Researcher: The target is a DUF2845 domain-containing protein from Hyphomicrobiales: MLLAISAAWLGFKALRNLSRKQALTRRREELIGKYGQEVAEEILAGKVWQGMSEPQLLDSWGSPVEVGREVIRNKVKETWKYGQTGKNRFLNRVYLENGIVIGWKN

The starting binder is a nanobody, numbered sequentially: EVQLVESGGGLVRAGGSLRLSCAASLRTFTLGGYYMGWFRQDPGKEREFVAAINWSTGSTSYPDSVKGRFTISKDNARNAVYLQMNNLKPEDTAVYYCAVFRIGGSIDGEDSYWGQGTQVTVSS

The predicted pose of the binder on its target:
Amino acid sequence: MLLAISAAWLGFKALRNLSRKQALTRRREELIGKYGQEVAEEILAGKVWQGMSEPQLLDSWGSPVEVGREVIRNKVKETWKYGQTGKNRFLNRVYLENGIVIGWKN
Amino acid sequence: EVQLVESGGGLVRAGGSLRLSCAASLRTFTLGGYYMGWFRQDPGKEREFVAAINWSTGSTSYPDSVKGRFTISKDNARNAVYLQMNNLKPEDTAVYYCAVFRIGGSIDGEDSYWGQGTQVTVSS
């Protein structure tokens, strides 16, 4: 009884870990297909860099909590806000110009 | 699925230092895509943000009230963060809570996790 319960529990853990590993492998392969291996690894690490596109930022950090947007002299400027800790308080801001990351603020 | 264990709190005189630790107990969970950090709360007051680190980038954030005095750091191997608190003041007295929350979320969101808290008391 006790030994059989332990074996079933271990089997459940192994199946869950395998399923998660397969999902991560599929995501890695998908990103490599989109951007090449070097960029894919940066995205999987959750990195942000100058020159990063909007799709890459979405793949890396996901959807922002809030987006500020303005158009000045034919340029679309956006502030993607992440990590809300209160009303109008955010831990990170990523600045985009015409869909390209130009900088960020901590 | 995430359990947070804080340690390092205690009683210290004004001007002193303490180092808080928080280790995340993870099974199939990774901290990529999350902030890990510290909040504090006095009895009868609102919870206050103290420090956070973006696990993926290492970027740190602090409010003006602690900037220059407190430093957060992480240990990837231990899934832990540390809060070095220098030049402590009586107004830093509070229960300090470790938290983990999503980069694309808020501290009040469904994907946030909290420790039980550790008391820090700064005497005059």

Modeller: Every structure and binding outcome here is computed, not measured.

Researcher: What is the expected effect of phenylalanine in place of the binder's Gly104, in CDR3?

Modeller: It is expected to diminish binding. Glycine grazes target Trp61, Ser63, Val65 and Tyr82. With phenylalanine no reliable pose emerges, suggesting too little room for a ring.

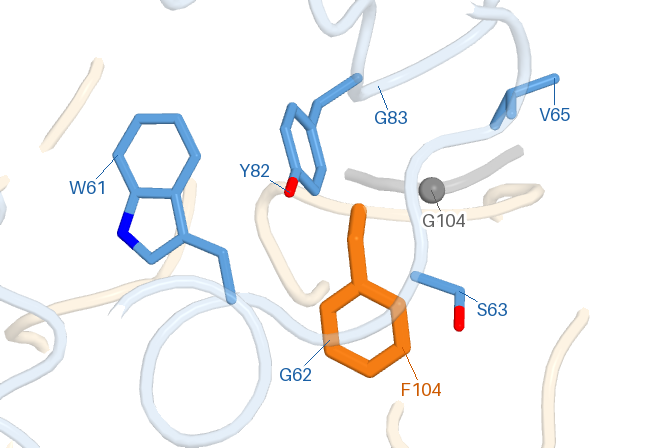
Phenylalanine (orange) in place of Gly104 (gray), with target residues including Trp61, Val65 and Tyr82 (blue). Only one of the repeated predictions is pictured each time, with dashes for its possible hydrogen bonds; only those that persist from model to model count as bonds in the text.

Researcher: How does glutamate in place of Ser56, in CDR2, alter recognition?

Modeller: Predicted recognition worsens. Serine hydrogen-bonds to the target's Ala45 backbone and rests against Gly46. Glutamate leaves the pose uncertain, perhaps because its charge suits nearby carbonyl oxygens poorly.

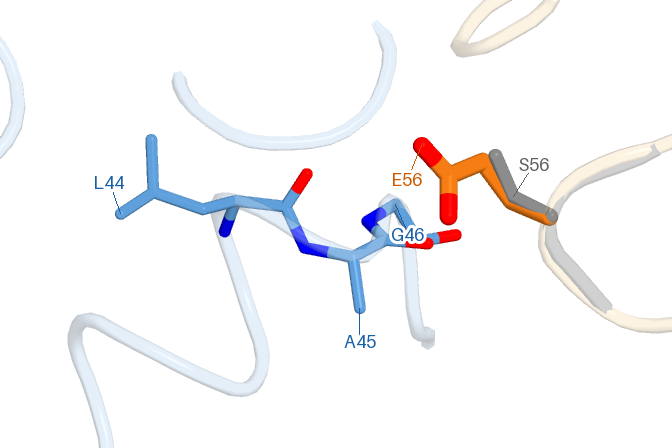
Glutamate in place of Ser56, overlaid on the earlier pose, with target Leu44, Ala45 and Gly46.

Researcher: Claim: tryptophan in place of CDR1's Thr30, with tyrosine in place of Ser56, binds better. Agree or disagree?

Modeller: Disagree; predicted binding is about equal, so neither stays. Tryptophan reaches target Arg20, Lys21 and Leu24, where threonine has no lasting contact. But tyrosine loses the bond to target Ala45, and binder Tyr35 leaves target Tyr82. Gains and losses may cancel.

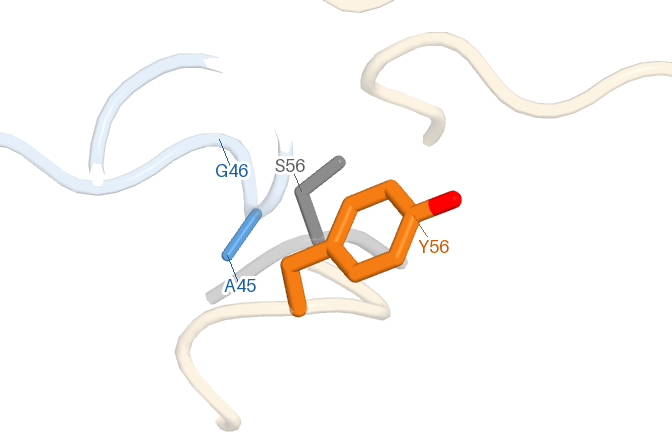
Tyrosine in place of Ser56, with target Ala45 and Gly46.

Researcher: What should serine in place of Thr57, in CDR2, do?

Modeller: It is expected to enhance binding, and joins the working design. The contacts don't explain why: threonine's faint touch on target Gly46 and Trp61 disappears, as do binder Tyr35's packing on target Tyr82 and binder Asn54's hydrogen bond to target Asn92.

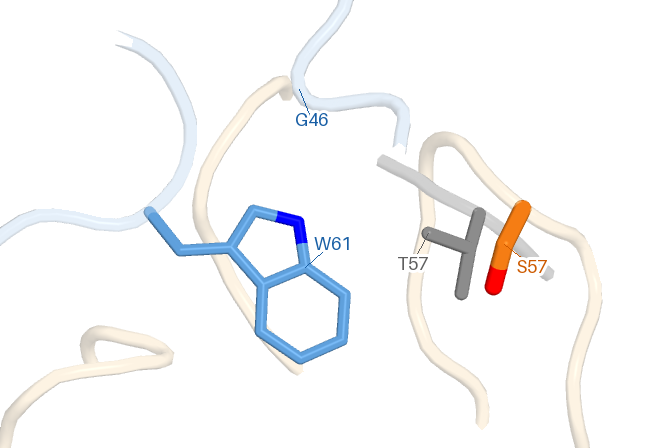
Serine in place of Thr57, with target Gly46 and Trp61.

Researcher: How do isoleucine in place of CDR1's Thr28 and leucine in place of CDR3's Ile103 alter recognition?

Modeller: Predicted recognition improves greatly, and both stay. Position 28 gives up packing on target Asn17 and a hydrogen bond to Arg20. Leu103 retains target Trp61 and the backbone bond to Gly83 but leaves Tyr82, which binder Tyr35 regains. This design cannot separate the two edits' effects.

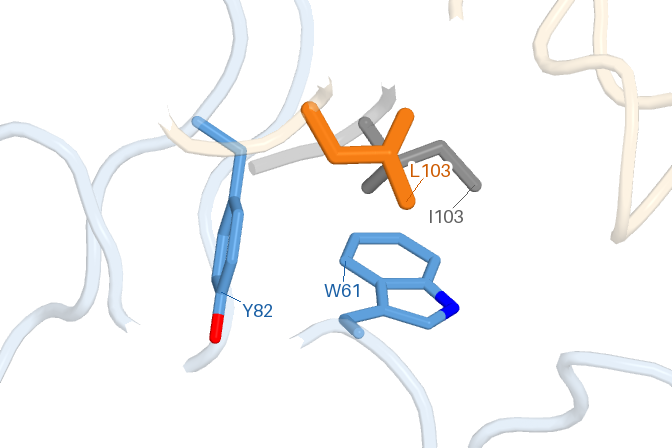
Leucine in place of Ile103, with target Trp61 and Tyr82.

Researcher: Claim: tyrosine in place of Phe101, in CDR3, makes a better binder.

Modeller: Disagree; it is predicted to bind far worse. The ring keeps target Leu91 but loses Gly83. Binder Phe49 gains target Thr85, but binder Tyr35 leaves target Tyr82 and CDR3's backbone bonds to target Gln84 vanish. The added hydroxyl may displace the loop.

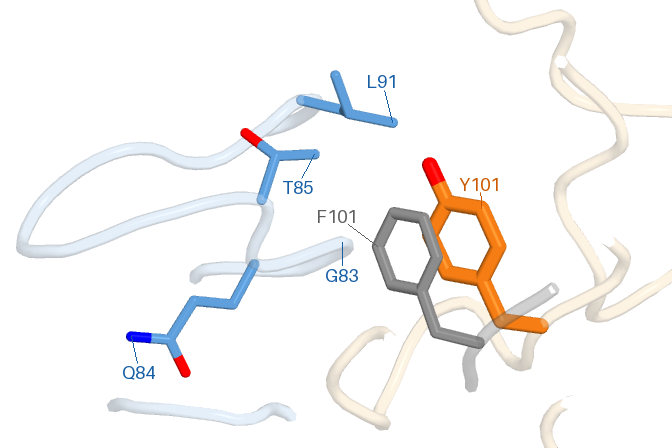
Tyrosine in place of Phe101, with target Gly83, Gln84, Thr85 and Leu91.

Researcher: What is expected from threonine in place of Gly105 plus asparagine in place of Ile107, both in CDR3?

Modeller: Sharply diminished predicted binding, with no dependable pose. Both original residues form backbone hydrogen bonds with target Gln84, and isoleucine lies against target Thr85. Either edit could upset that pairing.

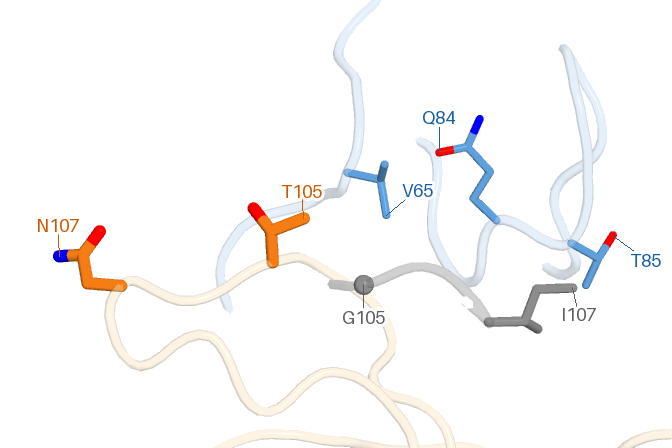
Threonine in place of Gly105 and asparagine in place of Ile107, overlaid on the earlier pose, with target Val65, Gln84 and Thr85.

Researcher: How does leucine in place of Gly105, alone, alter recognition?

Modeller: Modelled recognition worsens greatly, and the binder finds no convincing placement. Glycine's smallness or flexibility may help the loop fit beside target Gln84.

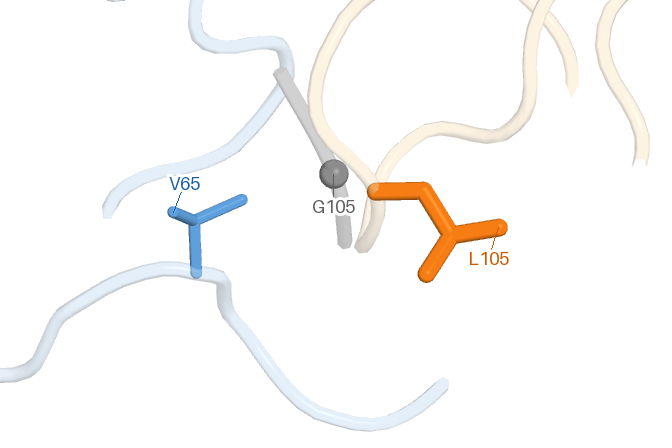
Leucine in place of Gly105, with target Val65.

Researcher: Claim: aspartate in place of Asn54, in CDR2, beats the working design.

Modeller: Disagree; computed binding is far worse. Asparagine brushes target Trp61 and Asn92, aspartate only Trp61. The pose shifts, and binder Tyr35 loses target Tyr82. A negative charge may be costly here, however light the contact.

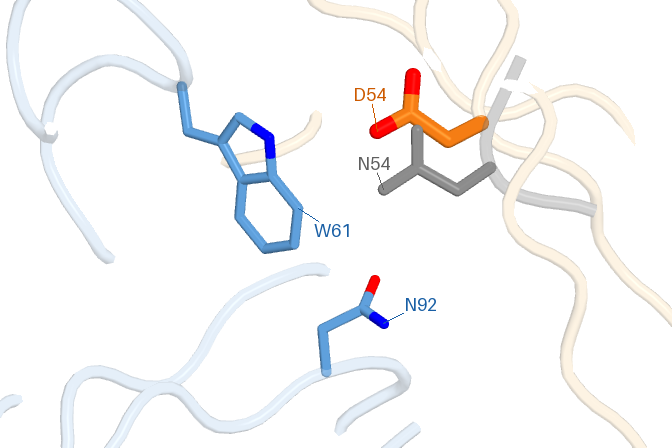
Aspartate in place of Asn54, with target Trp61 and Asn92.

Researcher: What is the expected effect of glutamine in place of CDR3's Ser106?

Modeller: It is expected to diminish binding. Glutamine packs against target Gln84, which serine only skims, and binder Phe49 gains target Thr85. These added contacts leave the decline unexplained.

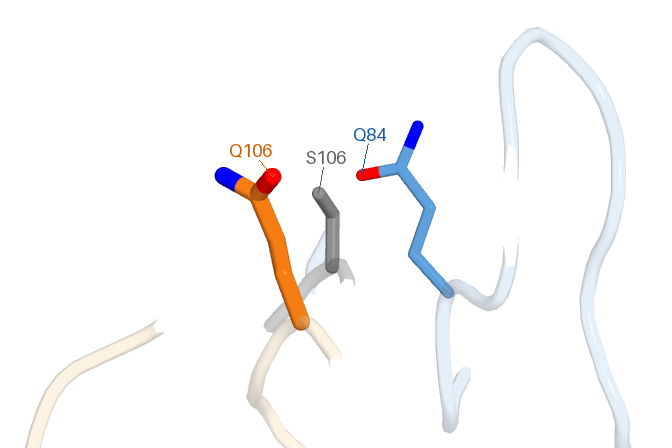
Glutamine in place of Ser106, with target Gln84.

Researcher: How does recognition change with isoleucine in place of Thr30 and leucine in place of Tyr35, both in CDR1?

Modeller: It is predicted to worsen greatly. Position 30 loses its slight touch on target Arg20 and Leu24. Leucine keeps target Gly83 and Leu91 but loses Tyr82 and Asn92, hydrogen bond included. Binder Leu103 picks up target Tyr82, while binder Phe101 loses target Leu91. Tyrosine's removal is a plausible cause, though not isolated here.

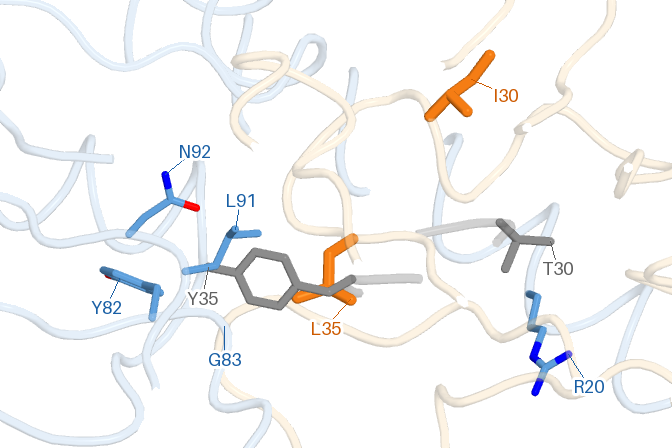
Leucine in place of Tyr35 and isoleucine in place of Thr30, with target Arg20, Tyr82, Leu91 and Asn92.

Researcher: Claim: asparagine in place of Tyr35 binds better.

Modeller: Disagree; predicted binding is far worse, with no trustworthy pose. Asparagine can hydrogen-bond, but probably lacks the reach for target Asn92 and the surface to cover target Tyr82, Gly83 and Leu91.

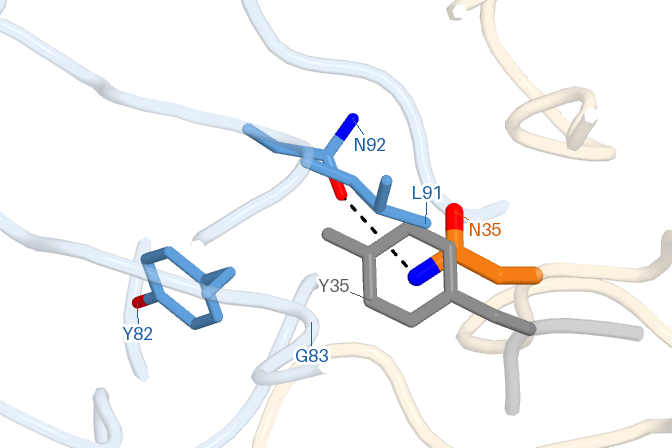
Asparagine in place of Tyr35, with target Tyr82, Gly83, Leu91 and Asn92.

Researcher: What should aspartate in place of Gly104 do?

Modeller: It is expected to diminish binding. Like glycine, it makes only glancing contacts around target Ser63, Val65 and Tyr82, and its charge gains no partner. Together with phenylalanine's result, this suggests a preference for no side chain.

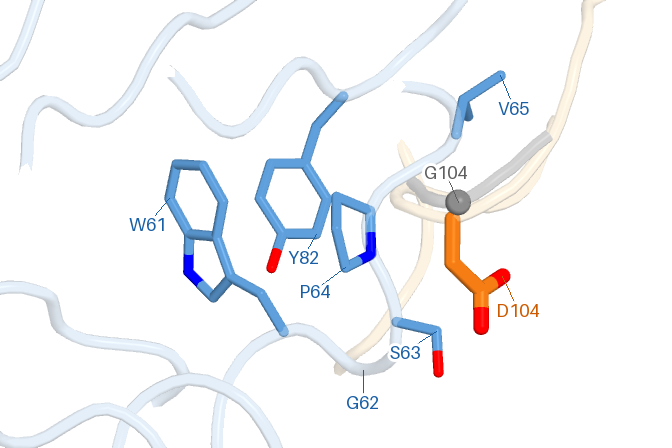
Aspartate in place of Gly104, with target Trp61, Ser63, Val65 and Tyr82.

Researcher: How do tryptophan in place of CDR1's Leu31 and isoleucine in place of Leu103 alter recognition?

Modeller: Predicted recognition worsens greatly. Tryptophan loses leucine's light contact with target Leu24. Isoleucine keeps target Trp61 and Gly83 and adds Tyr82, which binder Tyr35 loses. Binder Ser56 regains its bond to target Ala45. Either edit could be responsible.

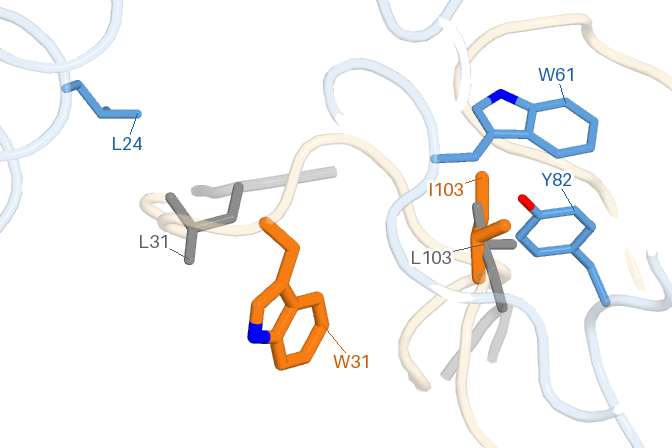
Isoleucine in place of Leu103 and tryptophan in place of Leu31, with target Leu24, Trp61 and Tyr82.

Researcher: Claim: arginine in place of Ser56 beats the working design.

Modeller: Agree; it is predicted to bind far better, and is kept. Serine by now only grazes target Ala45 and Gly46. Arginine lies against Gly46 and hydrogen-bonds to the backbones of target Ile43 and Ser60. A long, positive donor plausibly suits those carbonyls, consistent with glutamate's result. Binder Leu26 also gains target Trp9 and Arg16, although binder Arg27 nears the like-charged target Arg20 and binder Tyr35 leaves target Tyr82.

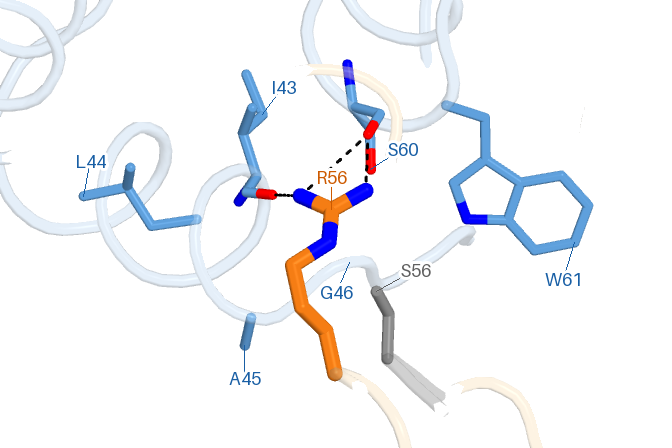
Arginine in place of Ser56, with target Ile43, Gly46 and Ser60.

Researcher: What is expected from isoleucine in place of Leu103, alone?

Modeller: Greatly diminished predicted binding. Both isomers contact target Trp61 and bond to Gly83's backbone, yet binder Leu26 loses target Trp9 and Arg16, and binder Arg27 loses its backbone bond to that arginine. Branching nearer the backbone may subtly change how the binder sits.

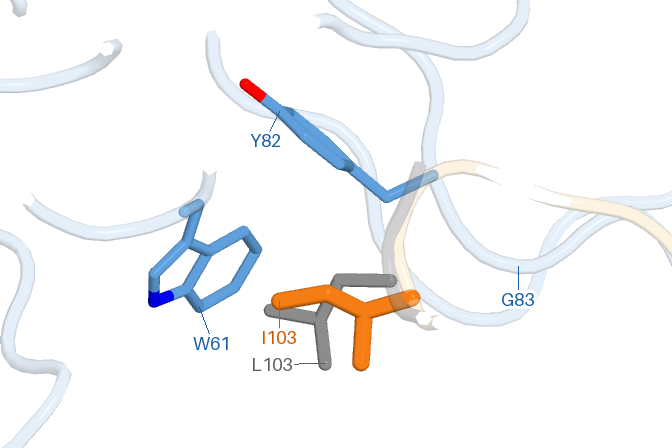
Isoleucine in place of Leu103, with target Trp61, Tyr82 and Gly83.

Researcher: How does glutamate in place of Gly105 alter recognition?

Modeller: Modelled recognition worsens. The backbone bond to target Gln84 survives and binder Phe49 gains target Thr85, so the contacts offer no explanation. The loop may favor glycine's flexibility.

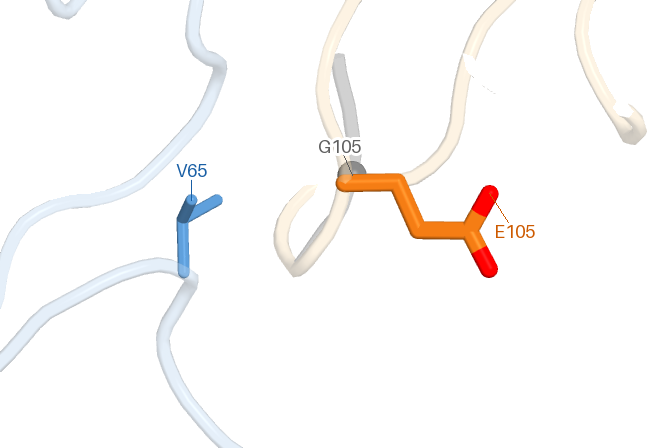
Glutamate in place of Gly105, with target Val65.

Researcher: Which design is best overall?

Modeller: The one carrying Ile28, Arg56, Ser57 and Leu103, predicted to bind far better than the start: EVQLVESGGGLVRAGGSLRLSCAASLRIFTLGGYYMGWFRQDPGKEREFVAAINWRSGSTSYPDSVKGRFTISKDNARNAVYLQMNNLKPEDTAVYYCAVFRLGGSIDGEDSYWGQGTQVTVSS

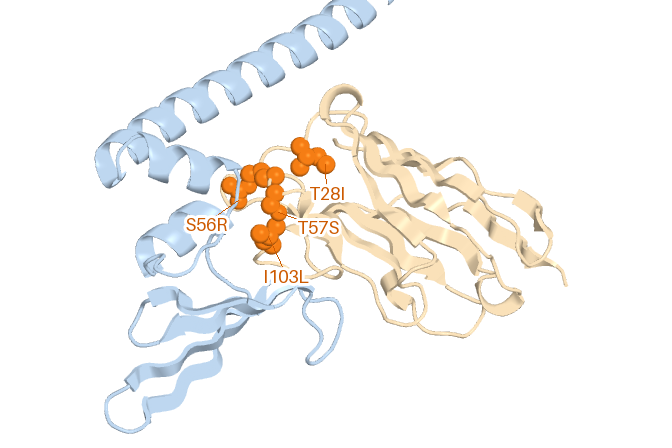
The final complex, with the target pale blue, the binder pale orange and changed side chains as orange spheres.

Researcher: What does this target want from a binder?

Modeller: The predictions favor aromatic Tyr35 and Phe101 over target Gly83 and Leu91, with the tyrosine bonding to target Asn92 and framework Phe39 and Phe49 covering target Thr85 and Leu91. They favor CDR3 backbone pairing with target Gly83 and Gln84 through binder Leu103, Gly105 and Ile107, with leucine rather than isoleucine against target Trp61. At 56 they favor arginine reaching the target's backbone, while binder Leu26, Phe29 and Leu31 supply hydrophobic packing against helical target residues.

They disfavor replacing the glycines at 104 and 105, acids at 54 or 56, smaller residues at 35, a hydroxyl on the ring at 101 and glutamine at 106. Extra contact alone does not ensure better predicted binding.